Q: An aspartate sits among leucines and tyrosines on a helix of our target, the sigma factor-binding protein Crl from Photobacterium profundum. How does the starting nanobody meet it?

The target sequence is: MTTDTIFPPHGRLMTKLTALGPYLRKQQSKEGEFFFDCLASCISANKSPEEREFWGWWLVLTATDIGFEYRYDFGRYDAKGNWIKGTLPAKHTEAVLKTLDDFYVKLTKFVKEDCQLDLQASAELEEAVLGSA

The starting binder sequence is: QVQLQESGGGLVQPGGSLRLSCAASGFAIKDSNMYWVRQAPEKGLEWVSTIMKNSGAIYYADSVKGRFTVSRDNAKNTLYLQMNSLKPEDAAQYYCAKSDDDGGDSGFGYRGQGTQVTVSS

In silico complex, binder last:
């Protein structure tokens, strides 16, 4: 074996990642960088669909030399679709985290088992716990 | 009967550290999604962090990422929250919680009495 790391072609990655759930946003994704989001828990479900806001998450999967790294954040999407970063209210926390973790389990299985590639949290998620003041 | 008992709170200066503990009984913490939440005076309950039973993944609210670390000891049935670089806005009553099976909107019906964290110079 002369190659240590083999990535599926971009088109196949797009197809497979799309199949992990309704979260991949093709227009915000490109080769080596895949954007996912989820409108996980509706605020004011009794409003018309166009007026609804949602607590949710986004996740970015970025290629590295040996696989992928991911980063994520929580917030809400307003009725115009703008992302507003914020802390999850208790009322919405379980629903939002369940969708993210269900996706994360599938993503991990796909990357590590099906592709035999590494998957790690981005240094941006972990770096602050390692430094001293 | 499900019981959760938080401890380890106290008074610290800004930039200080505290380690909270949550002793659980009546269930195994490995079998539940476990949460840290907090409540400041006159504010609603705020999610802080979660460790998921299935994946083992740990998620943090952005306001605490890089400063707080969740861990658990399944043999002692205890959840921990290591809080570093504490800020005045971290002052709150801290609770650990478990999810119920149905995952309702209230979310945190199984929580302890809490432990107070105060940050002041």
């Amino acid at each position: 074996m002369t190659t240590d790391t083999i990535f599926p072609p971009h088109g196949r990655l797009m197809t497979k990642l799309t199949a992990l759930g309704p979260y991949l946003r093709k227009q915000q994704s490109k080769e080596g960088e895949f954007f996912f989001d989820c409108l996980a828990s509706c605020i004011s479900a009794n409003k018309s669909p166009e007026e609804r806001e949602f607590w949710g998450w986004w996740l970015v999967l970025t290629a590295t030399d040996i696989g992928f790294e991911y980063r994520y954040d929580f917030g809400r999407y307003d009725a115009k679709g703008n992302w507003i970063k914020g802390t999850l209210p208790a009322k919405h926390t379980e629903a939002v985290l369940k969708t993210l973790d269900d996706f994360y389990v599938k993503l991990t299985k796909f990357v590590k088992e099906d592709c035999q590639l590494d998957l790690q949290a981005s240094a941006e998620l972990e770096e602050a716990v390692l430094g001293s003041a | 009967q499900v019981q959760l008992q938080e401890s380890g709170g106290g008074l610290v200066q800004p930039g200080g550290s505290l380690r909270l503990s949550c002793a659980a009984s009546g269930f195994a913490i490995k079998d539940s999604n476990m949460y840290w939440v907090r409540q400041a005076p006159e504010k609603g309950l705020e999610w802080v962090s979660t460790i998921m039973k299935n994946s083992g993944a740990i998620y943090y609210a952005d306001s605490v990422k890089g400063r707080f670390t969740v861990s658990r000891d399944n043999a002692k049935n205890t959840l921990y929250l290591q809080m570093n670089s504490l800020k005045p806005e971290d002052a709150a009553q801290y609770y650990c919680a478990k999810s119920d099976d149905d995952g309702g909107d209230s979310g945190f019906g199984y929580r302890g009495q809490g432990t107070q964290v105060t940050v002041s110079s």

A: Every structure and every change in binding here is a prediction, not a measurement. Numbering runs sequentially along each chain, without an antibody scheme.

That aspartate is target Asp101. In the binder's CDR2 loop, Ser55 and Tyr59 hydrogen-bond to it and Met52 rests against it. Binder Trp47, Thr50 and Tyr59 cover a hydrophobic patch around target Leu97. Toward the start of the helix, binder Tyr35 lies against target Glu94, and binder Phe108 against target Ala90 and Thr93. Two binder framework residues, Asp62 and Lys65, form salt bridges with target Lys85 and Asp73, respectively. This design is our initial reference, the one against which mutants are judged until another replaces it.

Q: What happens with p.Met52Leu in CDR2 together with p.Gly103Asn in CDR3?

A: The mutant ranks far lower. Met52 lies against target Asp101 in the reference, while Gly103 only grazes target Glu94. The mutant cannot be placed reliably on the target, so there are no new contacts to read. Branched leucine may fit less well than flexible methionine, or the loop may need glycine's freedom, but the two effects cannot be separated.

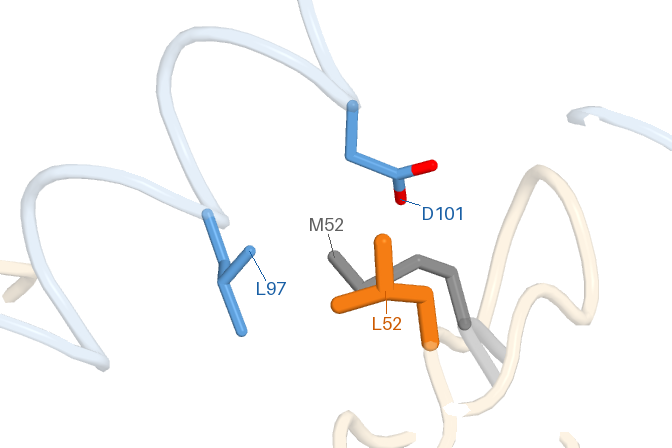
The p.Met52Leu site, with the old side chain in gray, the new one in orange, and target Leu97 and Asp101 in blue. In every panel, a dashed line is a polar contact in that particular model; a bond that most other predictions lack is treated as absent in the text.

Q: And p.Asn54Ser, in CDR2?

A: It ranks about level with the reference, which stays. Asn54 hardly reaches target Asp101, whereas serine hydrogen-bonds to it. The backbone at binder Ile58 and Tyr60 also gains hydrogen bonds to target Tyr72. These additions bring no clear advantage, perhaps because they merely replace bonds to water.

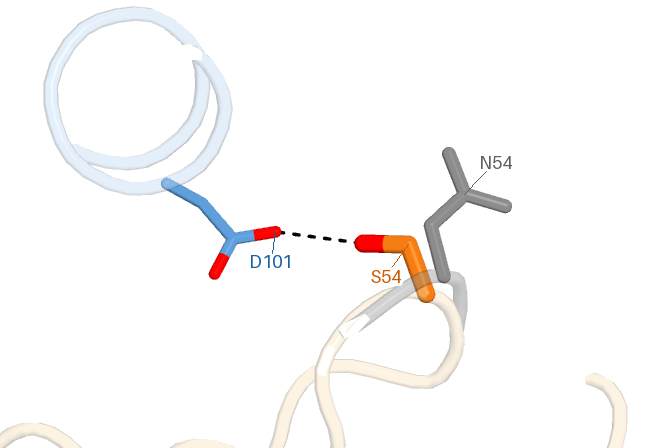
Binder mutation p.Asn54Ser beside target Asp101.

Q: How do p.Ser99Arg and p.Asp105Gln fare together in CDR3?

A: They come out far ahead in the prediction, and both enter the new reference. Ser99 only brushes target Glu94, but the long, positive arginine lies against it and forms a salt bridge. Asp105 has marginal contact with target Ala90 and Lys91, and glutamine has no lasting partner. The binder also shifts, bringing its Met52 onto target Leu97. The charge pair is a plausible explanation, though this mutant alone cannot assign the credit.

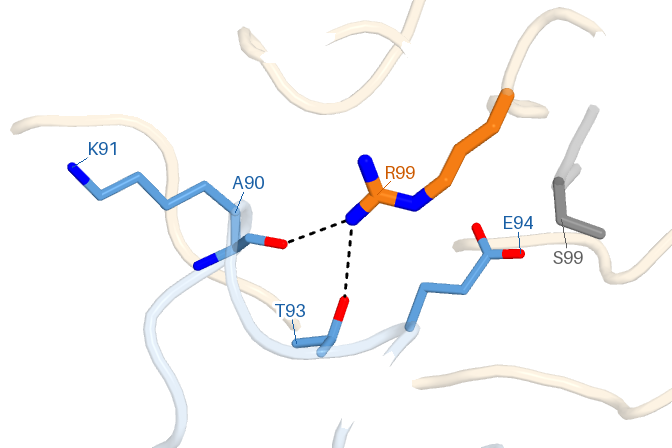
The p.Ser99Arg site with target Ala90, Lys91, Thr93 and Glu94.

Q: What does p.Ser55Thr do in CDR2?

A: It is expected to give a weaker binder, so serine stays. Threonine keeps the hydrogen bond to target Asp101 and, with its extra methyl group, presses against that residue and target Tyr104. However, binder Tyr59 loses its packing against target Asp101, and binder Lys65 leaves target Ala128. In this setting, the added bulk may disturb its neighbours.

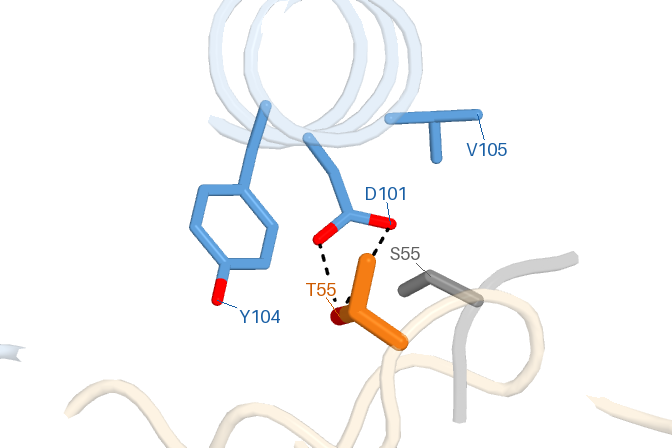
Target Asp101, Tyr104 and Val105 around binder mutation p.Ser55Thr.

Q: What about p.Arg99Ser, with the binder's Gln105 left in place?

A: That probably ranks lower, and the reference holds. The salt bridge to target Glu94 disappears, leaving only a glancing contact. Binder Tyr35 settles against target Thr93, Glu94 and Leu97, apparently without making up the loss. Because only position 99 changes, this is tentative evidence that arginine itself contributes.

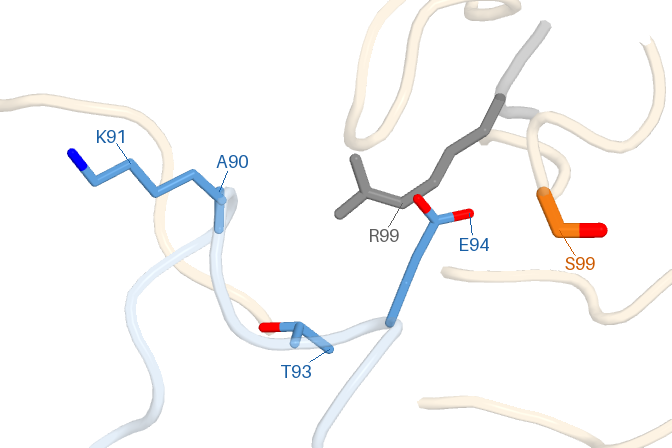
A view of p.Arg99Ser with target Ala90, Lys91, Thr93 and Glu94.

Q: Where does p.Thr50Met, in CDR2, land?

A: Far behind in the prediction, so threonine is retained. Thr50 sits against target Leu97, as do binder Trp47 and Tyr59. With methionine, no dependable arrangement of the complex emerges. A reasonable inference is that this shared space has room for a short side chain but not a long one.

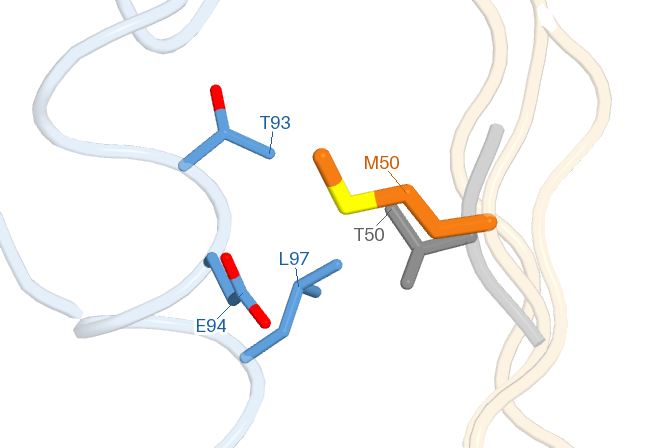
Binder mutation p.Thr50Met near target Thr93, Glu94 and Leu97.

Q: Suppose p.Ile58Thr in CDR2 is combined with p.Arg99Ser?

A: The pair is expected to make a much weaker binder and is dropped. Ile58 skims target Ala128 and Val129, and threonine is just as marginal near target Tyr72 and Val129. Ser99 again lacks the salt bridge, and the binder shifts, taking its Met52 off target Leu97. The drop looks larger than with p.Arg99Ser alone, suggesting a cost at position 58 that its faint contacts do not explain.

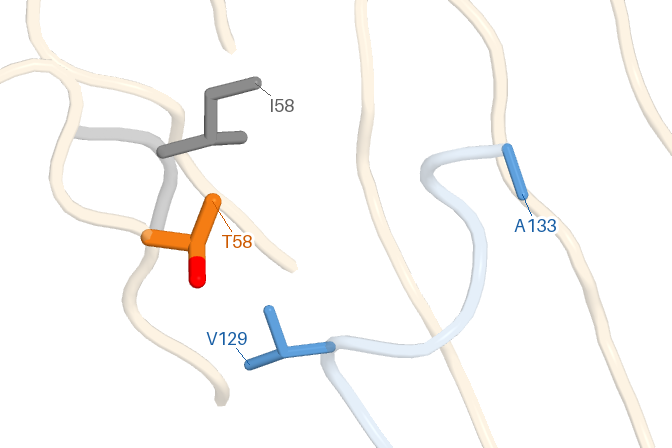
The p.Ile58Thr site with target Val129 and Ala133.

Q: In CDR1, what is the effect of p.Tyr35His?

A: It probably comes out behind in the prediction, so tyrosine remains. In the reference, Tyr35 hydrogen-bonds to target Glu94, while the shorter histidine scarcely reaches that residue or target Thr93. The binder repositions, with its Asn33 meeting target Glu94 and its Ser55 backbone bonding to target Ser132. Those gains may not repay the lost hydrogen bond.

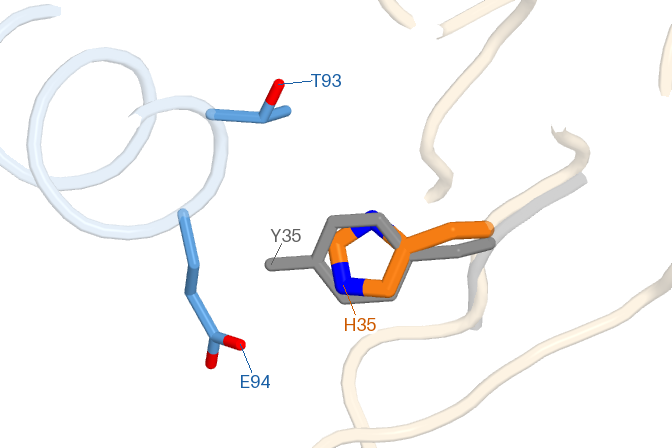
Target Thr93 and Glu94 beside binder mutation p.Tyr35His.

Q: And p.Ser55Thr with p.Arg99Gly?

A: This mutant ranks far lower, and neither mutation is kept. Thr55 preserves the hydrogen bond to target Asp101 and adds packing, but glycine has no side chain to pair with target Glu94. The binder moves, and its Tyr59 loses both its hydrogen bond and its packing with target Asp101. Disruption at both acidic residues could account for the size of the drop.

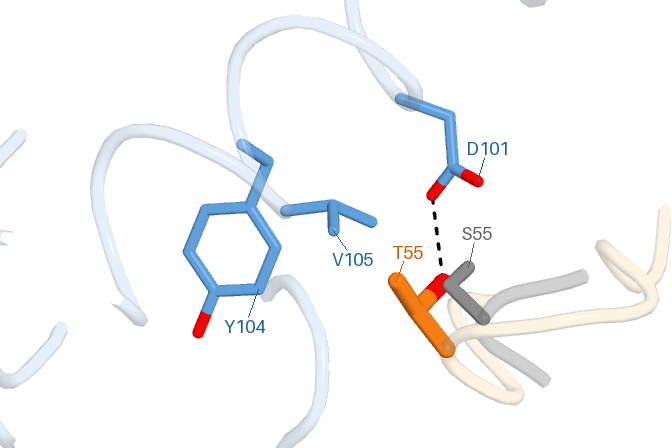
A view of p.Ser55Thr with target Asp101, Tyr104 and Val105.

Q: What comes of p.Ala57Arg in CDR2?

A: A stronger binder is expected, and it becomes the reference. Alanine makes only a slight contact with target Asp101. Arginine reaches much farther, lying against target Tyr104, hydrogen-bonding to target Tyr70 and forming a salt bridge with target Glu127. Its hydrocarbon stem and charged tip seem well matched to a patch that mixes aromatic rings with acidic groups.

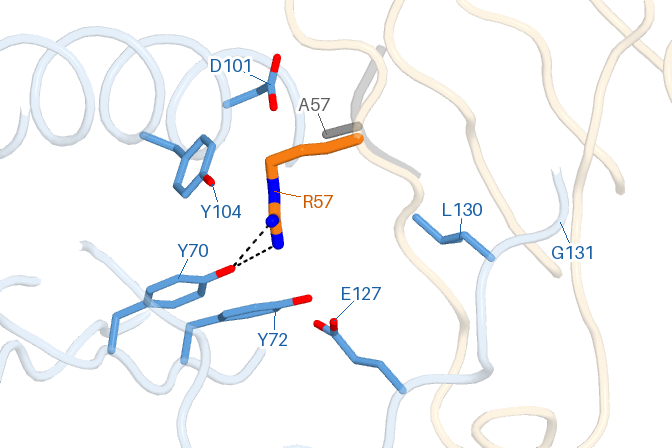
Binder mutation p.Ala57Arg among target Tyr70, Tyr72, Asp101, Tyr104 and Glu127.

Q: How does p.Arg57Leu compare?

A: It ranks about the same, so arginine stays. Leucine gives up the hydrogen bond and salt bridge but still leans on target Tyr104. As the binder shifts, its Ser55 also meets that ring and adds a backbone hydrogen bond to target Asp101. Covering the ring may therefore matter more than charge, or the new contacts may compensate.

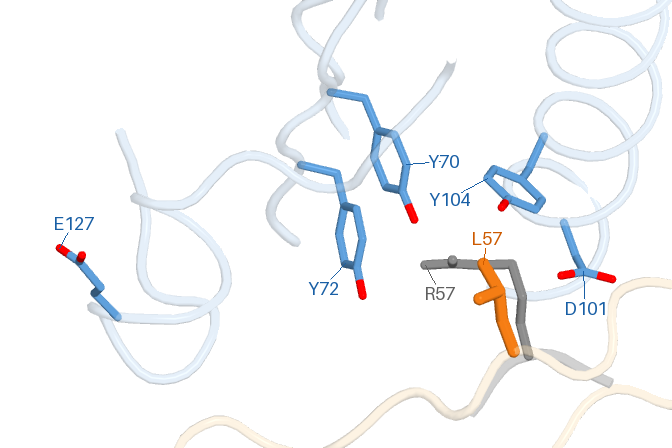
The p.Arg57Leu site with target Tyr70, Tyr72, Asp101, Tyr104 and Glu127.

Q: And p.Arg57Val?

A: Valine comes out far behind in the prediction and is not adopted. Arginine's contacts with target Tyr70, Tyr104 and Glu127 give way to a complex too uncertain to interpret. Lost charge alone is an unlikely cause, since leucine is tolerated. Valine is shorter and branches right next to the backbone, so it may add awkward bulk without enough reach.

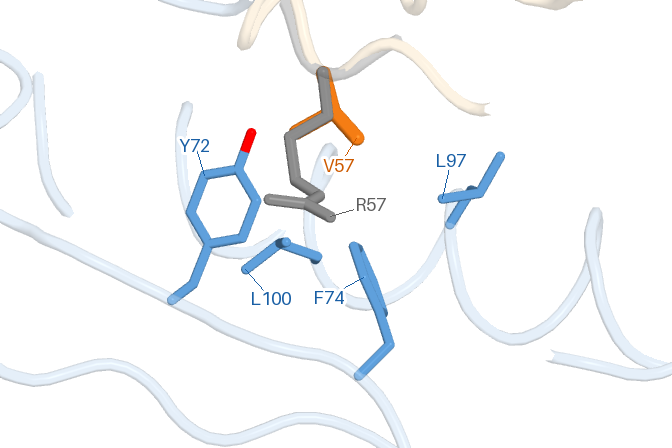
Mutation p.Arg57Val, with the old binder laid onto the new pose, near target Tyr72, Phe74, Leu97 and Leu100.

Q: What about p.Asn33Ser in CDR1 plus p.Gln105Asp in CDR3?

A: Together they rank slightly lower, leaving the reference unchanged. Asn33 grazes target Glu94, whereas serine has no consistent contact, and neither residue at binder position 105 has one. The binder shifts, gaining a backbone hydrogen bond from its Gly56 to target Gly131 but losing the bond from its Tyr35 to target Glu94. The small cost seems indirect and cannot be pinned on either mutation.

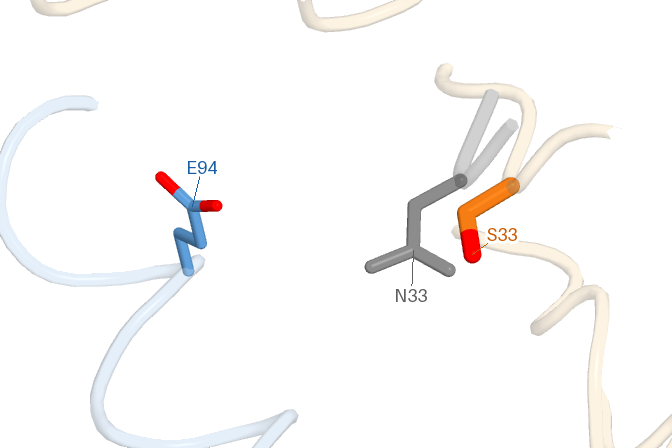
Binder mutation p.Asn33Ser next to target Glu94.

Q: What does p.Arg99Asp do?

A: The mutant is expected to be a weaker binder, so arginine is kept. In this reference, Arg99 lies along target Glu94 and hydrogen-bonds to target Thr93 and the backbone of target Ala90. Aspartate loses those contacts and puts a negative charge close to the glutamate. The binder shifts and its Tyr35 loses the hydrogen bond there, consistent with both repulsion and shorter reach playing a part.

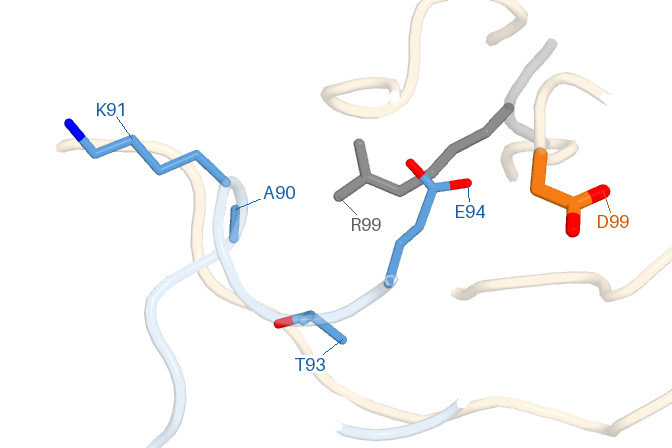
Target Ala90, Lys91, Thr93 and Glu94 around binder mutation p.Arg99Asp.

Q: How does p.Tyr35His fare alongside p.Phe108Met in CDR3?

A: The prediction is roughly a tie, and the reference stands. Here histidine keeps the hydrogen bond that tyrosine makes to target Glu94 and also packs against it. Phe108 only skims target Ala90, and methionine lightly brushes that residue and target Thr93. Histidine may be acceptable when it can reach the glutamate, although both the background and the companion mutation differ from the earlier case.

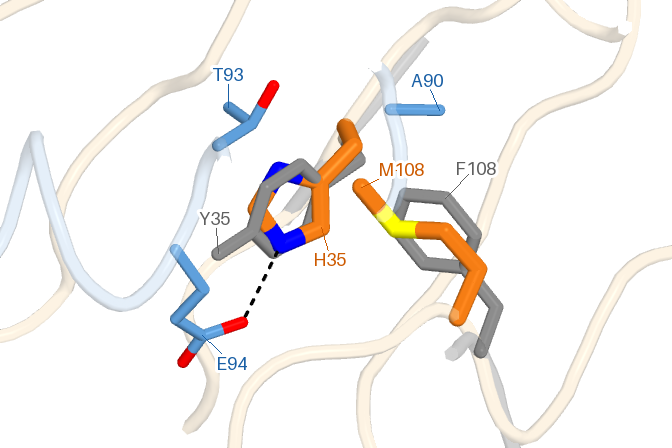
Mutations p.Tyr35His and p.Phe108Met with target Ala90, Thr93 and Glu94.

Q: What does p.Ser55Thr do in the present reference?

A: It comes out slightly ahead in the prediction and is carried into the new reference. Threonine retains serine's hydrogen bond to target Asp101 and adds packing against it, this time with no accompanying loss at binder Tyr59. The same single mutation ranks lower when the binder has Ala57, so Arg57 may hold the loop in a way that accommodates the methyl group.

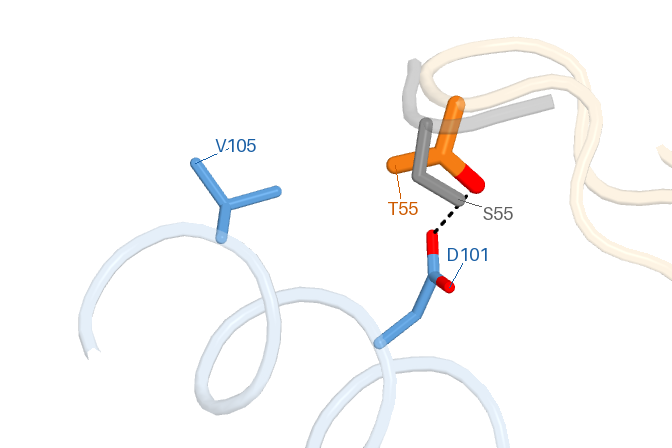
The p.Ser55Thr site with target Asp101 and Val105.

Q: What is the result of p.Met52His?

A: It ranks far lower, and methionine stays. Met52 spans target Leu97 and Asp101, while the histidine mutant has no trustworthy placement. A rigid, polar ring may be unable to follow the surface as methionine does. The earlier leucine result fits a need for a slender chain, though that mutant carries another mutation too.

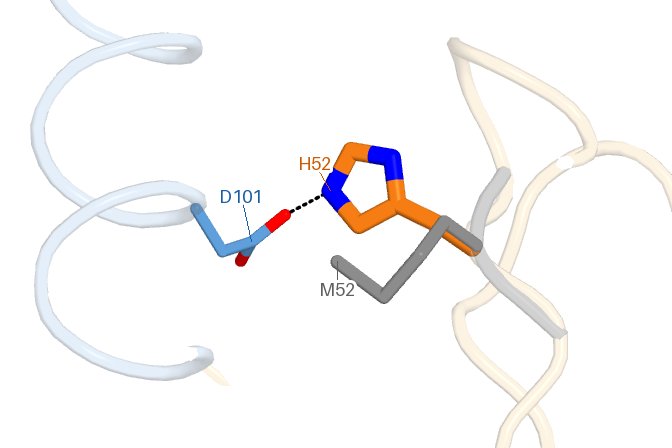
Mutation p.Met52His near target Asp101, with the old binder superposed on the new pose.

Q: And p.Thr55Val?

A: A much weaker binder is expected, so the reference keeps threonine. Valine has nearly the same shape, with a methyl in place of the hydroxyl. It loses the hydrogen bond and packing with target Asp101 and finds no stable contact of its own. Binder Asn33 also loses a hydrogen bond to target Glu94. The close match in shape points to the hydroxyl as the important feature.

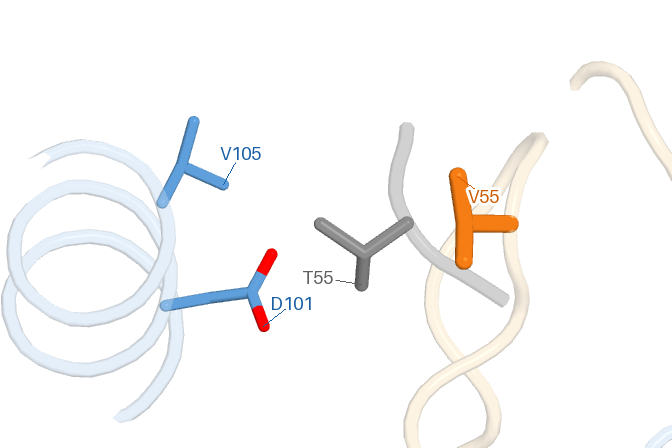
Binder mutation p.Thr55Val beside target Asp101 and Val105.

Q: Which design ranks highest overall?

A: The one carrying p.Ser55Thr, p.Ala57Arg, p.Ser99Arg and p.Asp105Gln. It ranks far higher than the start, and its interface is predicted with confidence.

Its sequence is: QVQLQESGGGLVQPGGSLRLSCAASGFAIKDSNMYWVRQAPEKGLEWVSTIMKNTGRIYYADSVKGRFTVSRDNAKNTLYLQMNSLKPEDAAQYYCAKRDDDGGQSGFGYRGQGTQVTVSS

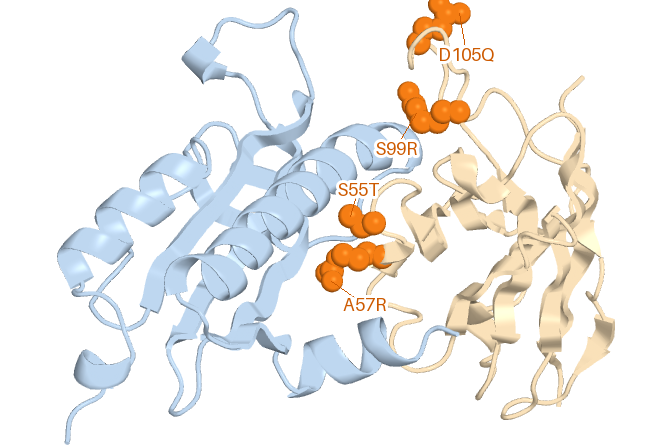
The whole final complex, with the target in pale blue, the binder in pale orange, and side chains that differ from the start as orange spheres.

Q: So what does this target want from a binder?

A: The predictions favor hydrophobic cover over target Leu97, flanked by polar partners for target Glu94 and Asp101. Binder Trp47, Thr50, Met52 and Tyr59 supply the cover, with a compact residue preferred at 50 and flexible methionine at 52. The case for the two aromatics rests on contacts alone, as does that for the salt bridge between binder Asp62 and target Lys85.

Around target Asp101, they favor hydroxyl groups from binder Tyr59 and position 55, where the choice of serine or threonine depends on the background. Binder position 57 does best with enough length to cover target Tyr104. Leucine serves about as well as arginine, which in the final design also hydrogen-bonds to target Tyr70 and Tyr104 and pairs with target Asp101.

Around target Glu94, they favor arginine at binder position 99, supported by hydrogen bonds from binder Asn33 and Tyr35. Binder Gln105 has no clear interface role.

The binder substitutions to avoid, by these predictions, are methionine at 50, histidine at 52, valine at 55 or 57, and aspartate or probably any very small residue at 99.